# Shaping a nanobody against an ABM domain protein

The starting design is a nanobody of 113 residues, modelled against an ABM domain-containing protein from the Terrabacteria group. All structures and binding outcomes here come from computation, not measurement.

Target sequence: MPFMIRFDQGTVTVEQYHAINQGLEDAGQGNPVGREYHVGYIEDDGRLSVVDIWDSMENFETFGETLLPVLEAVGADAGEPRILPVDNIILGQ

Starting nanobody: QVQLQESGGGLVQPGGSLRLSCAASGTGANLNAMGWYRQAPGKERELVASINPVEPPKYAESVEGRFTISRDNVKNTLYLQMNSLKPEDTAMYYCRDRIWLSWGQGTQVTVSS

Computed backbone of the complex, before any changes:
């Protein structure tokens, strides 16, 4: 069953977001197993928030082994993620 | 940084019960995605039970129906209720935060016949 991970409680800047993405790419985790969808979006105050759709908690936990060191290296605070059930996904055209 | 401290282990006879506790503290401690693991002598650490906001609790086949994972968000504490204990349940038990990937120090459970 897929679930949503929402990182909207942190203080990530757009610049940090791109550095995080580069760090993940460098570690071979730019397209991690189990992440079905990723959206980085900009809040009204300029902060970067993320919505992910994951296929399992196990795959998300495994990704965390790479994500957490990358966040630390960038000095980014992604905040406590919200973990939410996915009721439905409707793909666009 | 999440700090986790287990307690409630001990020596118990087969068929007995124990309740383990895991107190969470520090930055990011919210008990959203947690697990209990155990490691018996000479064996690898194994997942025993897990809890998250999106799925029903999951259990290893060897403990299903006997163990119950739960949490108290007011006390910021994770529990493992262990009933009908067997000698093969003897192990060091650890709690883990599965978001921040933190481990507790462990608490020993010994089931002696």
């Amino acid at each position: 069953m897929p679930f949503m991970i929402r990182f909207d409680q942190g203080t990530v800047t757009v610049e940090q977001y791109h550095a995080i993405n580069q760090g993940l790419e460098d570690a071979g985790q730019g397209n991690p197993v189990g992440r079905e969808y990723h959206v980085g979006y900009i809040e009204d105050d300029g902060r970067l928030s993320v919505v992910d759709i994951w296929d399992s908690m196990e795959n998300f936990e495994t990704f965390g082994e790479t994500l957490l060191p990358v966040l630390e290296a960038v000095g980014a605070d992604a905040g406590e993620p919200r973990i939410l059930p996915v009721d439905n996904i409707i793909l666009g055209q | 940084q999440v700090q986790l401290q287990e307690s409630g282990g001990g020596l118990v006879q087969p068929g007995g019960s124990l309740r383990l506790s895991c107190a969470a503290s520090g930055t990011g401690a919210n008990l959203n995605a947690m697990g209990w693991y155990r490691q018996a002598p000479g064996k690898e650490r194994e997942l025993v039970a897990s809890i998250n906001p999106v799925e029903p609790p999951k259990y290893a086949e060897s403990v299903e129906g006997r163990f119950t994972i739960s949490r108290d968000n007011v006390k910021n504490t994770l529990y493992l209720q262990m009933n009908s204990l067997k000698p093969e349940d003897t192990a060091m038990y650890y709690c883990r935060d599965r978001i921040w990937l933190s481990w507790g120090q462990g608490t020993q459970v010994t089931v002696s016949s």

Numbering runs straight along each chain, without an antibody scheme. The binder's CDR3 lies against an acidic target helix, with Arg96 and Arg98 pairing with glutamates and Leu101 resting alongside. In CDR2, Pro53 and Val54 cover a hydrophobic target strand around Ile83, while Asn30 of CDR1 hydrogen bonds to Glu80 in a target loop.

Each candidate changes the working design, the best binder so far, and is compared with it. Changed residues are always the binder's, and the partners they touch are the target's.

## Across the three binding loops

The first candidate changes glycine 28 to lysine, valine 54 to methionine, arginine 96 to histidine and isoleucine 99 to leucine. Gly28 grazes Glu80, Val54 covers Ile83, Leu84 and Pro85, Arg96 pairs with Glu61, and Ile99 sits against Phe60, Pro81 and Ile83. Predicted binding goes down. Met54 adds Phe3, but His96 has no steady partner and Leu99 keeps only Phe60. The lost salt bridge and packing may outweigh the gain.

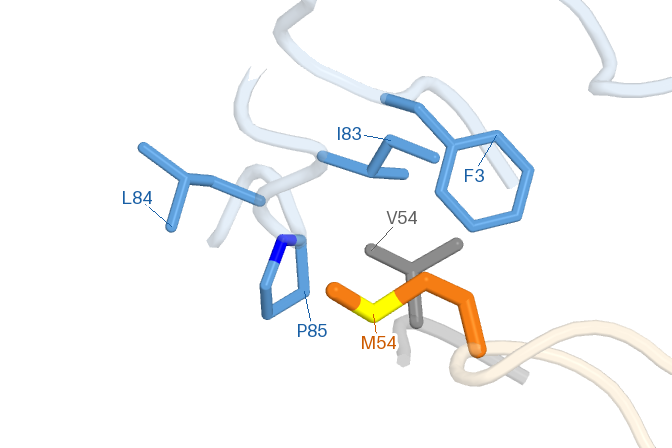
Valine 54 to methionine beside the target's Phe3, Ile83, Leu84 and Pro85, with the old side chain gray, the new one orange and the target's residues blue. In every panel, a dashed line is a polar contact in that particular model; the discussion ignores those that don't recur across predictions.

Next come asparagine 30 to arginine, proline 53 to valine, valine 54 to histidine and tryptophan 100 to tyrosine. Asn30 and Trp100 both hydrogen bond to Glu80, Trp100 also meets Leu68 and Gly79, and Pro53 and Val54 share Ile83. The computed result is far weaker binding. No reliable placement emerges, so blame cannot be assigned, though polar histidine may suit the hydrophobic strand poorly.

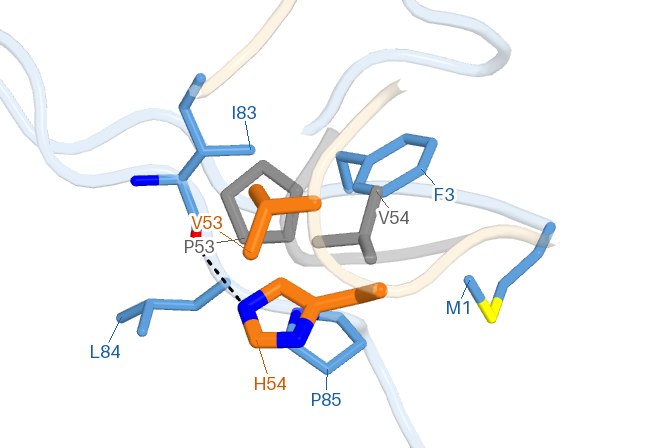
Valine 54 to histidine and proline 53 to valine, near the target's Phe3, Ile83, Leu84 and Pro85.

Another candidate takes glycine 28 to serine, asparagine 52 to tyrosine, arginine 96 to lysine and isoleucine 99 to arginine. Gly28 and Asn52 only brush Glu80 and Met57 respectively, while Arg96 holds Glu61 and Ile99 occupies the patch by Phe60. This binder will likely bind much worse. Its position is uncertain, but putting a charge in that greasy patch is one plausible cost.

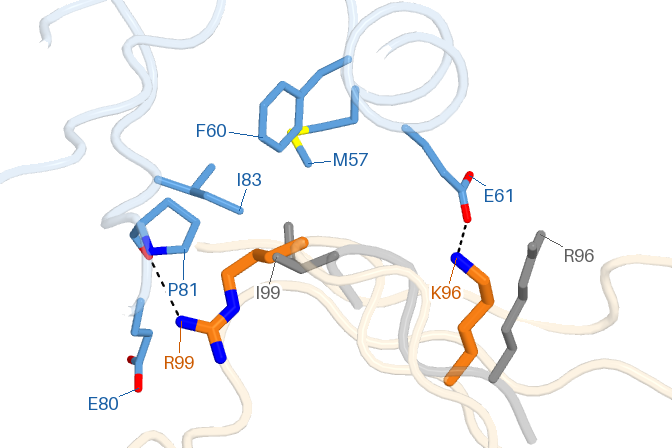
Isoleucine 99 to arginine and arginine 96 to lysine, with the target's Phe60, Glu61, Pro81 and Ile83.

## CDR2 and its neighbors

Here the changes are asparagine 32 to aspartate, asparagine 52 to threonine, proline 53 to threonine and proline 57 to aspartate. Asn32 skims Glu80, Pro81 and Ile83, Asn52 skims Met57, Pro53 rests on Ile83, and Pro57 has no steady partner. The candidate shows a predicted gain in affinity and becomes the working design.

Asp32 now settles against Ile83 and Thr52 against Met57, while Thr53 touches only lightly and Asp57 stays free. The binder's Glu55 gains a hydrogen bond to the Met57 backbone, and its framework Tyr37 gains one to Glu61, though Trp100 loses its bond to Glu80 and Arg98 its bridge to Glu58. A closer fit around the helix may explain the gain, but no single change can take credit.

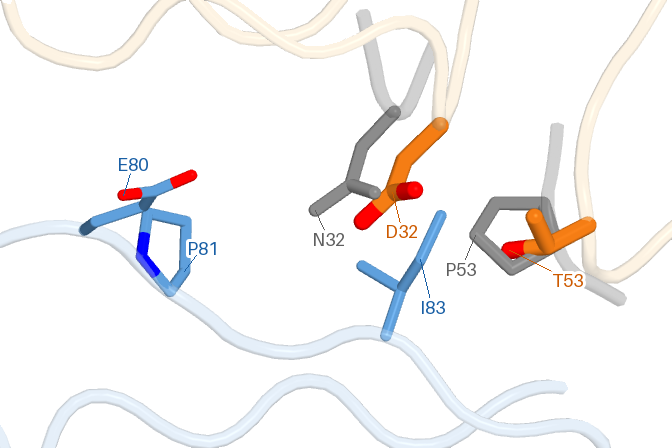
Asparagine 32 to aspartate and proline 53 to threonine, near the target's Glu80, Pro81 and Ile83.

The next set is valine 54 to aspartate, glutamate 55 to tryptophan, arginine 98 to lysine and leucine 101 to asparagine. Val54 covers the strand and now Phe3, Glu55 holds Met57, Arg98 pairs with Glu61, and Leu101 lies along Gly64, Glu65 and Leu68. Modelled binding drops sharply. The nanobody docks differently, with Asp54 on the helix, Trp55 near Leu68 and Leu71, Lys98 paired with Glu80 and Asn101 unengaged. Making two hydrophobic contacts polar probably undermines the original fit.

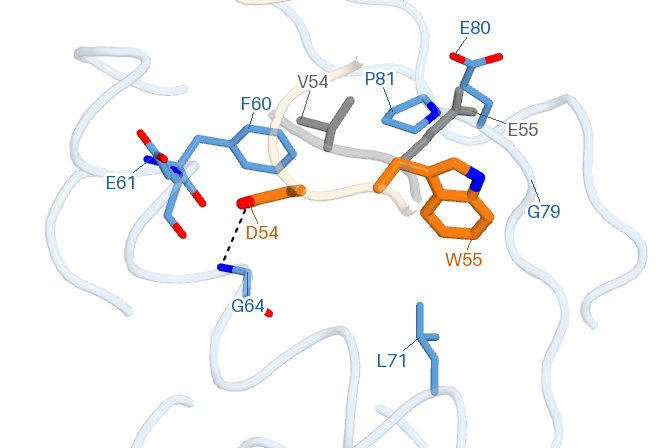
Glutamate 55 to tryptophan and valine 54 to aspartate near the target's Phe60, Glu61, Gly64 and Leu71, with the unchanged binder overlaid on the candidate's pose.

## The helix and the Glu80 loop

Leucine 101 to lysine alters that same contact with Gly64, Glu65 and Leu68 on its own. The calculation gives weaker binding. Lys101 keeps only Leu68 and forms no salt bridge, and the binder's Tyr37 loses Glu61. Despite the nearby acids, this spot seems to favor a nonpolar side chain.

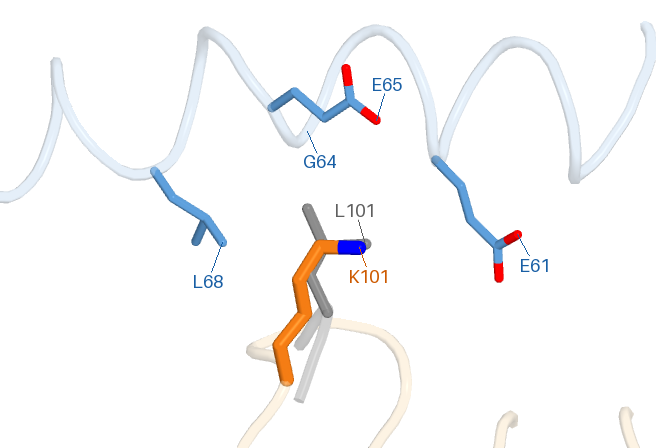
Leucine 101 to lysine beside the target's Glu61, Gly64, Glu65 and Leu68.

Now glycine 28 to phenylalanine, asparagine 30 to glycine, glutamate 55 to arginine and arginine 98 to leucine arrive together. Gly28 grazes Glu80, Asn30 bonds to it, Glu55 holds Met57 and Arg98 bridges to Glu61. The binder is expected to bind far worse. The model cannot place it with confidence, perhaps because so many polar anchors go at once.

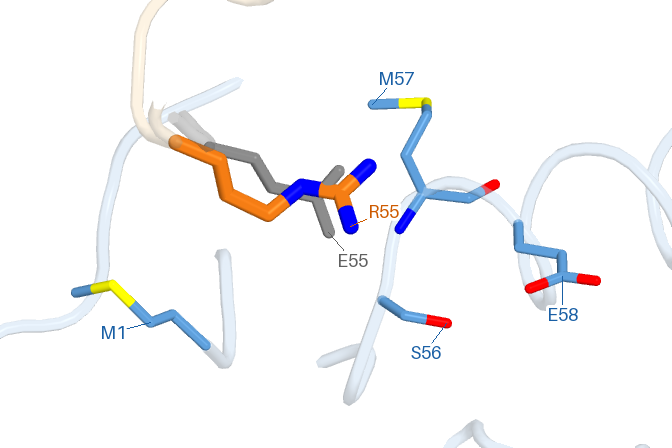
Glutamate 55 to arginine, overlaid on the working design's pose, near the target's Ser56, Met57 and Glu58.

Glycine 28 to asparagine changes only that glancing contact with Glu80. Predicted affinity is about the same, and the working design stays. Asn28 also just brushes Glu80, suggesting that this position is peripheral.

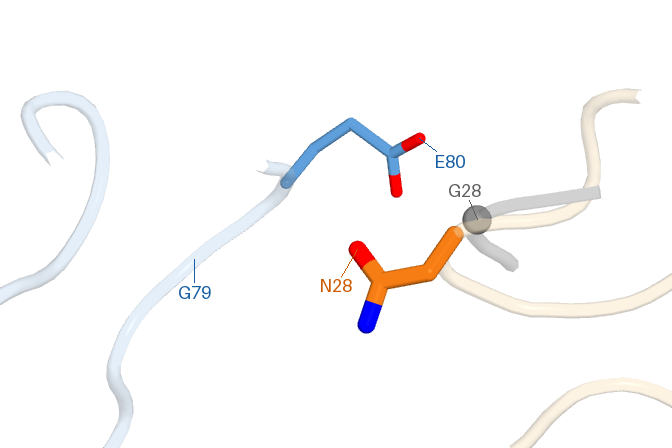
Glycine 28 to asparagine near the target's Gly79 and Glu80.

Tryptophan 100 to threonine replaces a large ring lying against Gly79, Glu80 and Pro81. Computed binding moves upward, and the change is carried forward. Thr100 merely grazes Leu68, so the contacts do not explain the gain. Possibly the bulky ring hinders the seating of its neighbors.

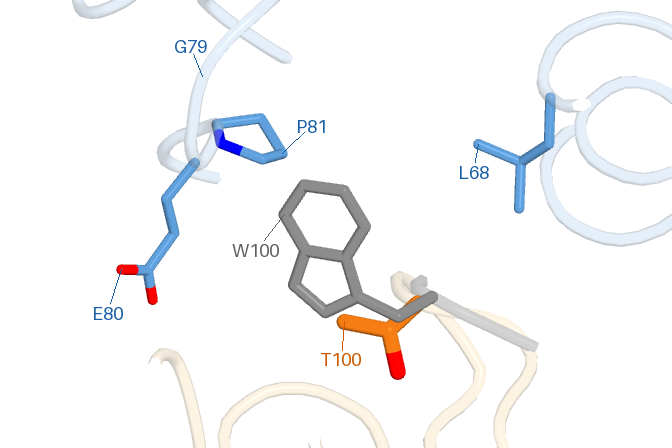
Tryptophan 100 to threonine with the target's Leu68, Gly79, Glu80 and Pro81.

## Around Met57 and Glu61

Arginine 98 to phenylalanine replaces a side chain that leans on Met57 and Glu61 and forms a salt bridge with the latter. The prediction is weaker binding. Phe98 touches both residues but cannot pair charges, which suggests that packing alone is not enough here.

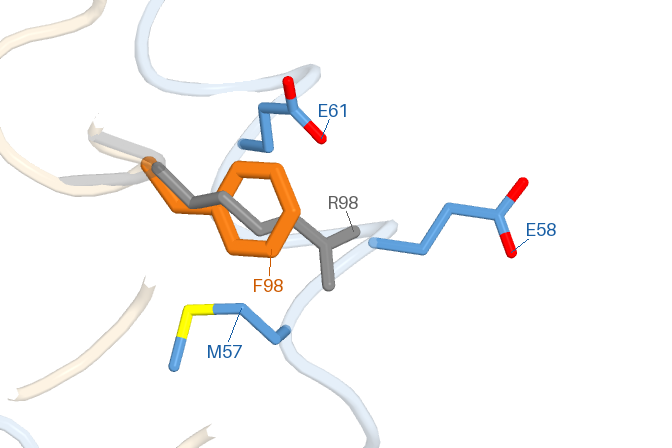
Arginine 98 to phenylalanine beside the target's Met57, Glu58 and Glu61.

The following candidate combines glycine 28 to alanine, threonine 53 to alanine, arginine 98 to glutamate and isoleucine 99 to methionine. Gly28 and Thr53 lightly touch Glu80 and Ile83 respectively, Arg98 holds Glu61, and Ile99 meets Pro81 and Ile83. It will likely bind much worse. No dependable arrangement appears, and repulsion between Glu98 and the acidic helix is a reasonable suspect.

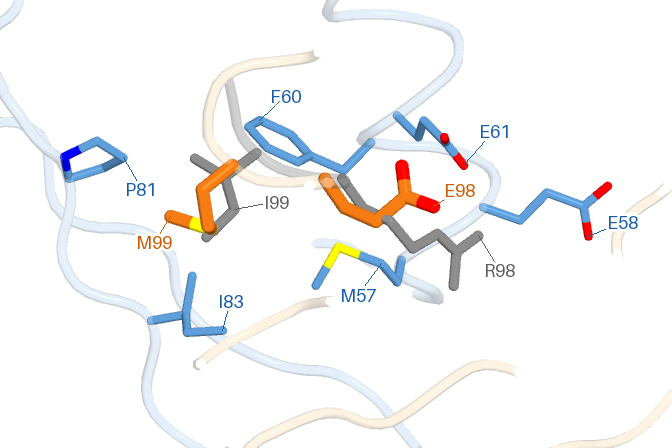
Isoleucine 99 to methionine and arginine 98 to glutamate, overlaid on the working design's pose, near the target's Glu58, Glu61, Pro81 and Ile83.

Arginine 96 to asparagine swaps a residue that now bridges to both Glu61 and Glu65. The model shows a loss of affinity. Asn96 finds no steady partner, the binder shifts, and its Tyr37 and Ala33 let go of the helix. Arginine's reach and charge probably hold this side in place.

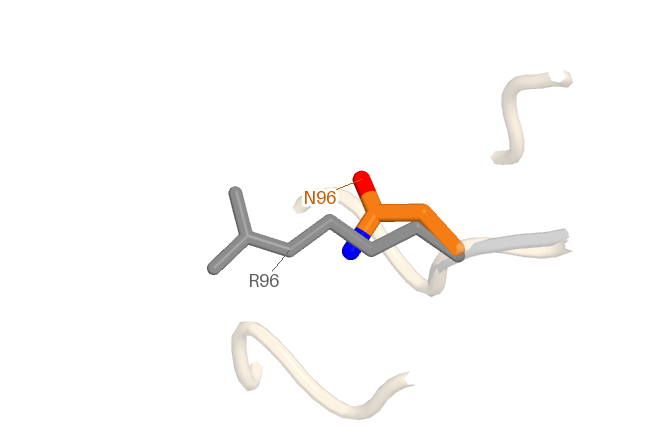
Arginine 96 to asparagine, with the unchanged binder overlaid on the candidate's pose and no target residue close enough to draw.

Glutamate 55 to histidine changes the residue that nestles against Met57 and hydrogen bonds to its backbone. Predicted binding falls steeply, leaving no trustworthy placement. Backbone amides at the start of a helix are good partners for a carboxylate, and histidine probably cannot fill that role.

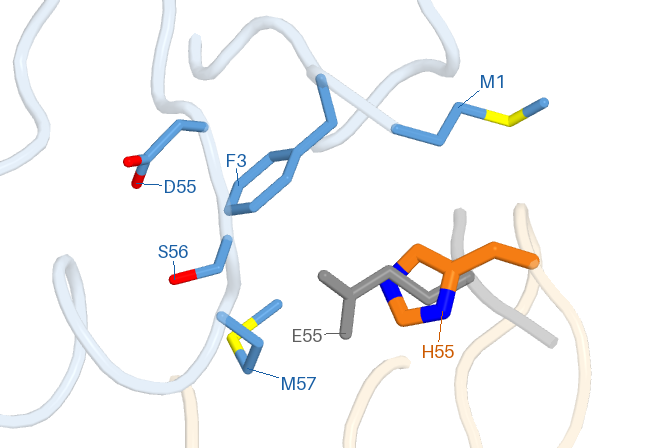
Glutamate 55 to histidine, overlaid on the working design's pose, near the target's Asp55, Ser56 and Met57.

Leucine 101 to methionine alters a side chain now touching Glu61, Gly64, Glu65 and Leu68. Binding is computed to be weaker. Met101 keeps all but Glu65. Since both residues are nonpolar, leucine's branched shape may matter as well.

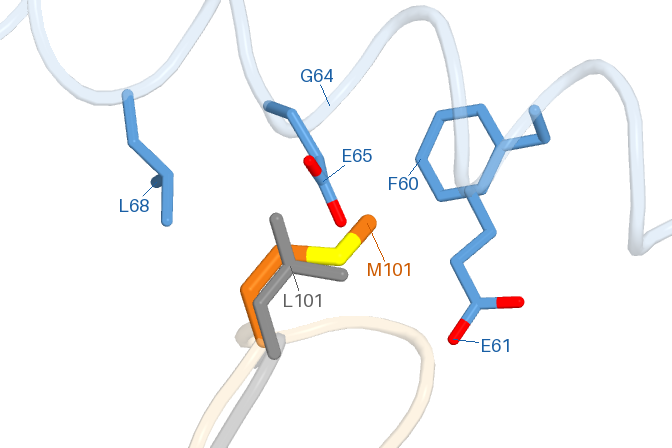
Leucine 101 to methionine among the target's Phe60, Glu61, Gly64, Glu65 and Leu68.

Arginine 98 to proline returns to the contact with Met57 and Glu61. This binder is expected to bind worse. Pro98 touches only Glu61, without a salt bridge, and the nanobody shifts. As with phenylalanine, the missing charge is a likely cause, and proline may also constrain the loop.

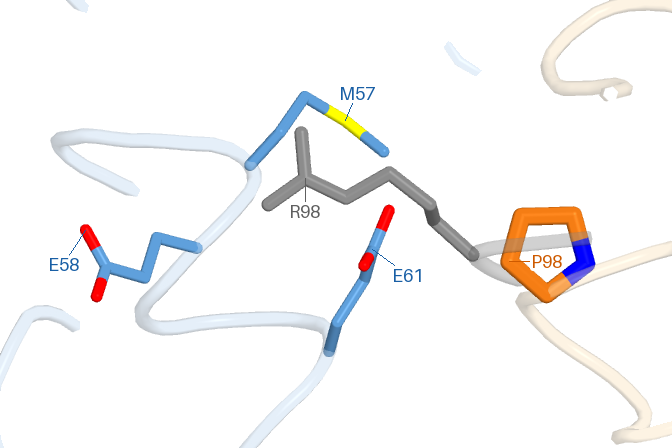
Arginine 98 to proline near the target's Met57, Glu58 and Glu61.

## CDR1 at the strand

Aspartate 32 to leucine changes a residue resting on Ile83. The candidate shows a predicted loss of affinity. Leu32 still meets Ile83, and the binder's Gly28 backbone gains a hydrogen bond to Glu80, so the contacts leave the decline unexplained.

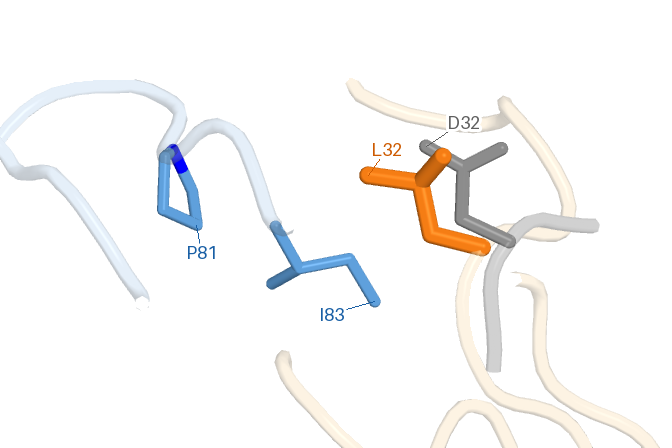
Aspartate 32 to leucine beside the target's Pro81 and Ile83.

## What this target wants

The best design carries asparagine 32 to aspartate, asparagine 52 to threonine, proline 53 to threonine, proline 57 to aspartate and tryptophan 100 to threonine. It is predicted to bind far better than the start, with moderate confidence in the modelled interface.

Final nanobody: QVQLQESGGGLVQPGGSLRLSCAASGTGANLDAMGWYRQAPGKERELVASITTVEPDKYAESVEGRFTISRDNVKNTLYLQMNSLKPEDTAMYYCRDRITLSWGQGTQVTVSS

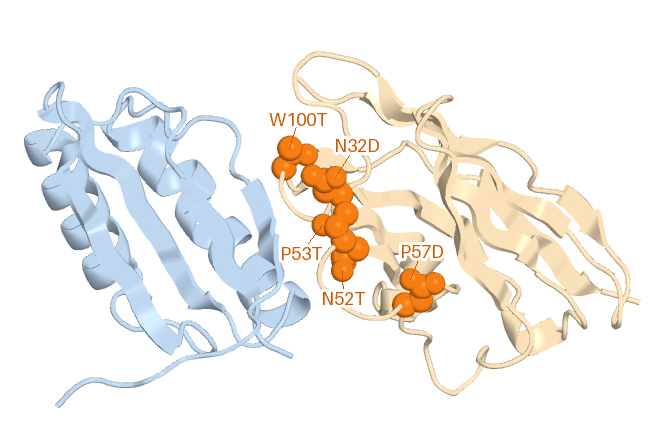
The whole final complex, with the target pale blue, the binder pale orange and side chains that differ from the start as orange spheres.

The predictions favor arginines at binder positions 96 and 98, facing the target's Glu61 and Glu65, and glutamate at 55 against the target's Met57 backbone. Along that helix, they prefer leucine at 101 to lysine or methionine. The binder's Val54 and Ile99 supply nonpolar cover around the target's Ile83, and its Asn30 and Tyr37 add hydrogen bonds, though none of these is tested alone.

The models also prefer threonine to tryptophan at binder position 100 and aspartate to leucine at 32, so more hydrophobic bulk is no guarantee of a gain. They argue against removing either arginine, replacing Glu55, or putting charges into the nonpolar contacts.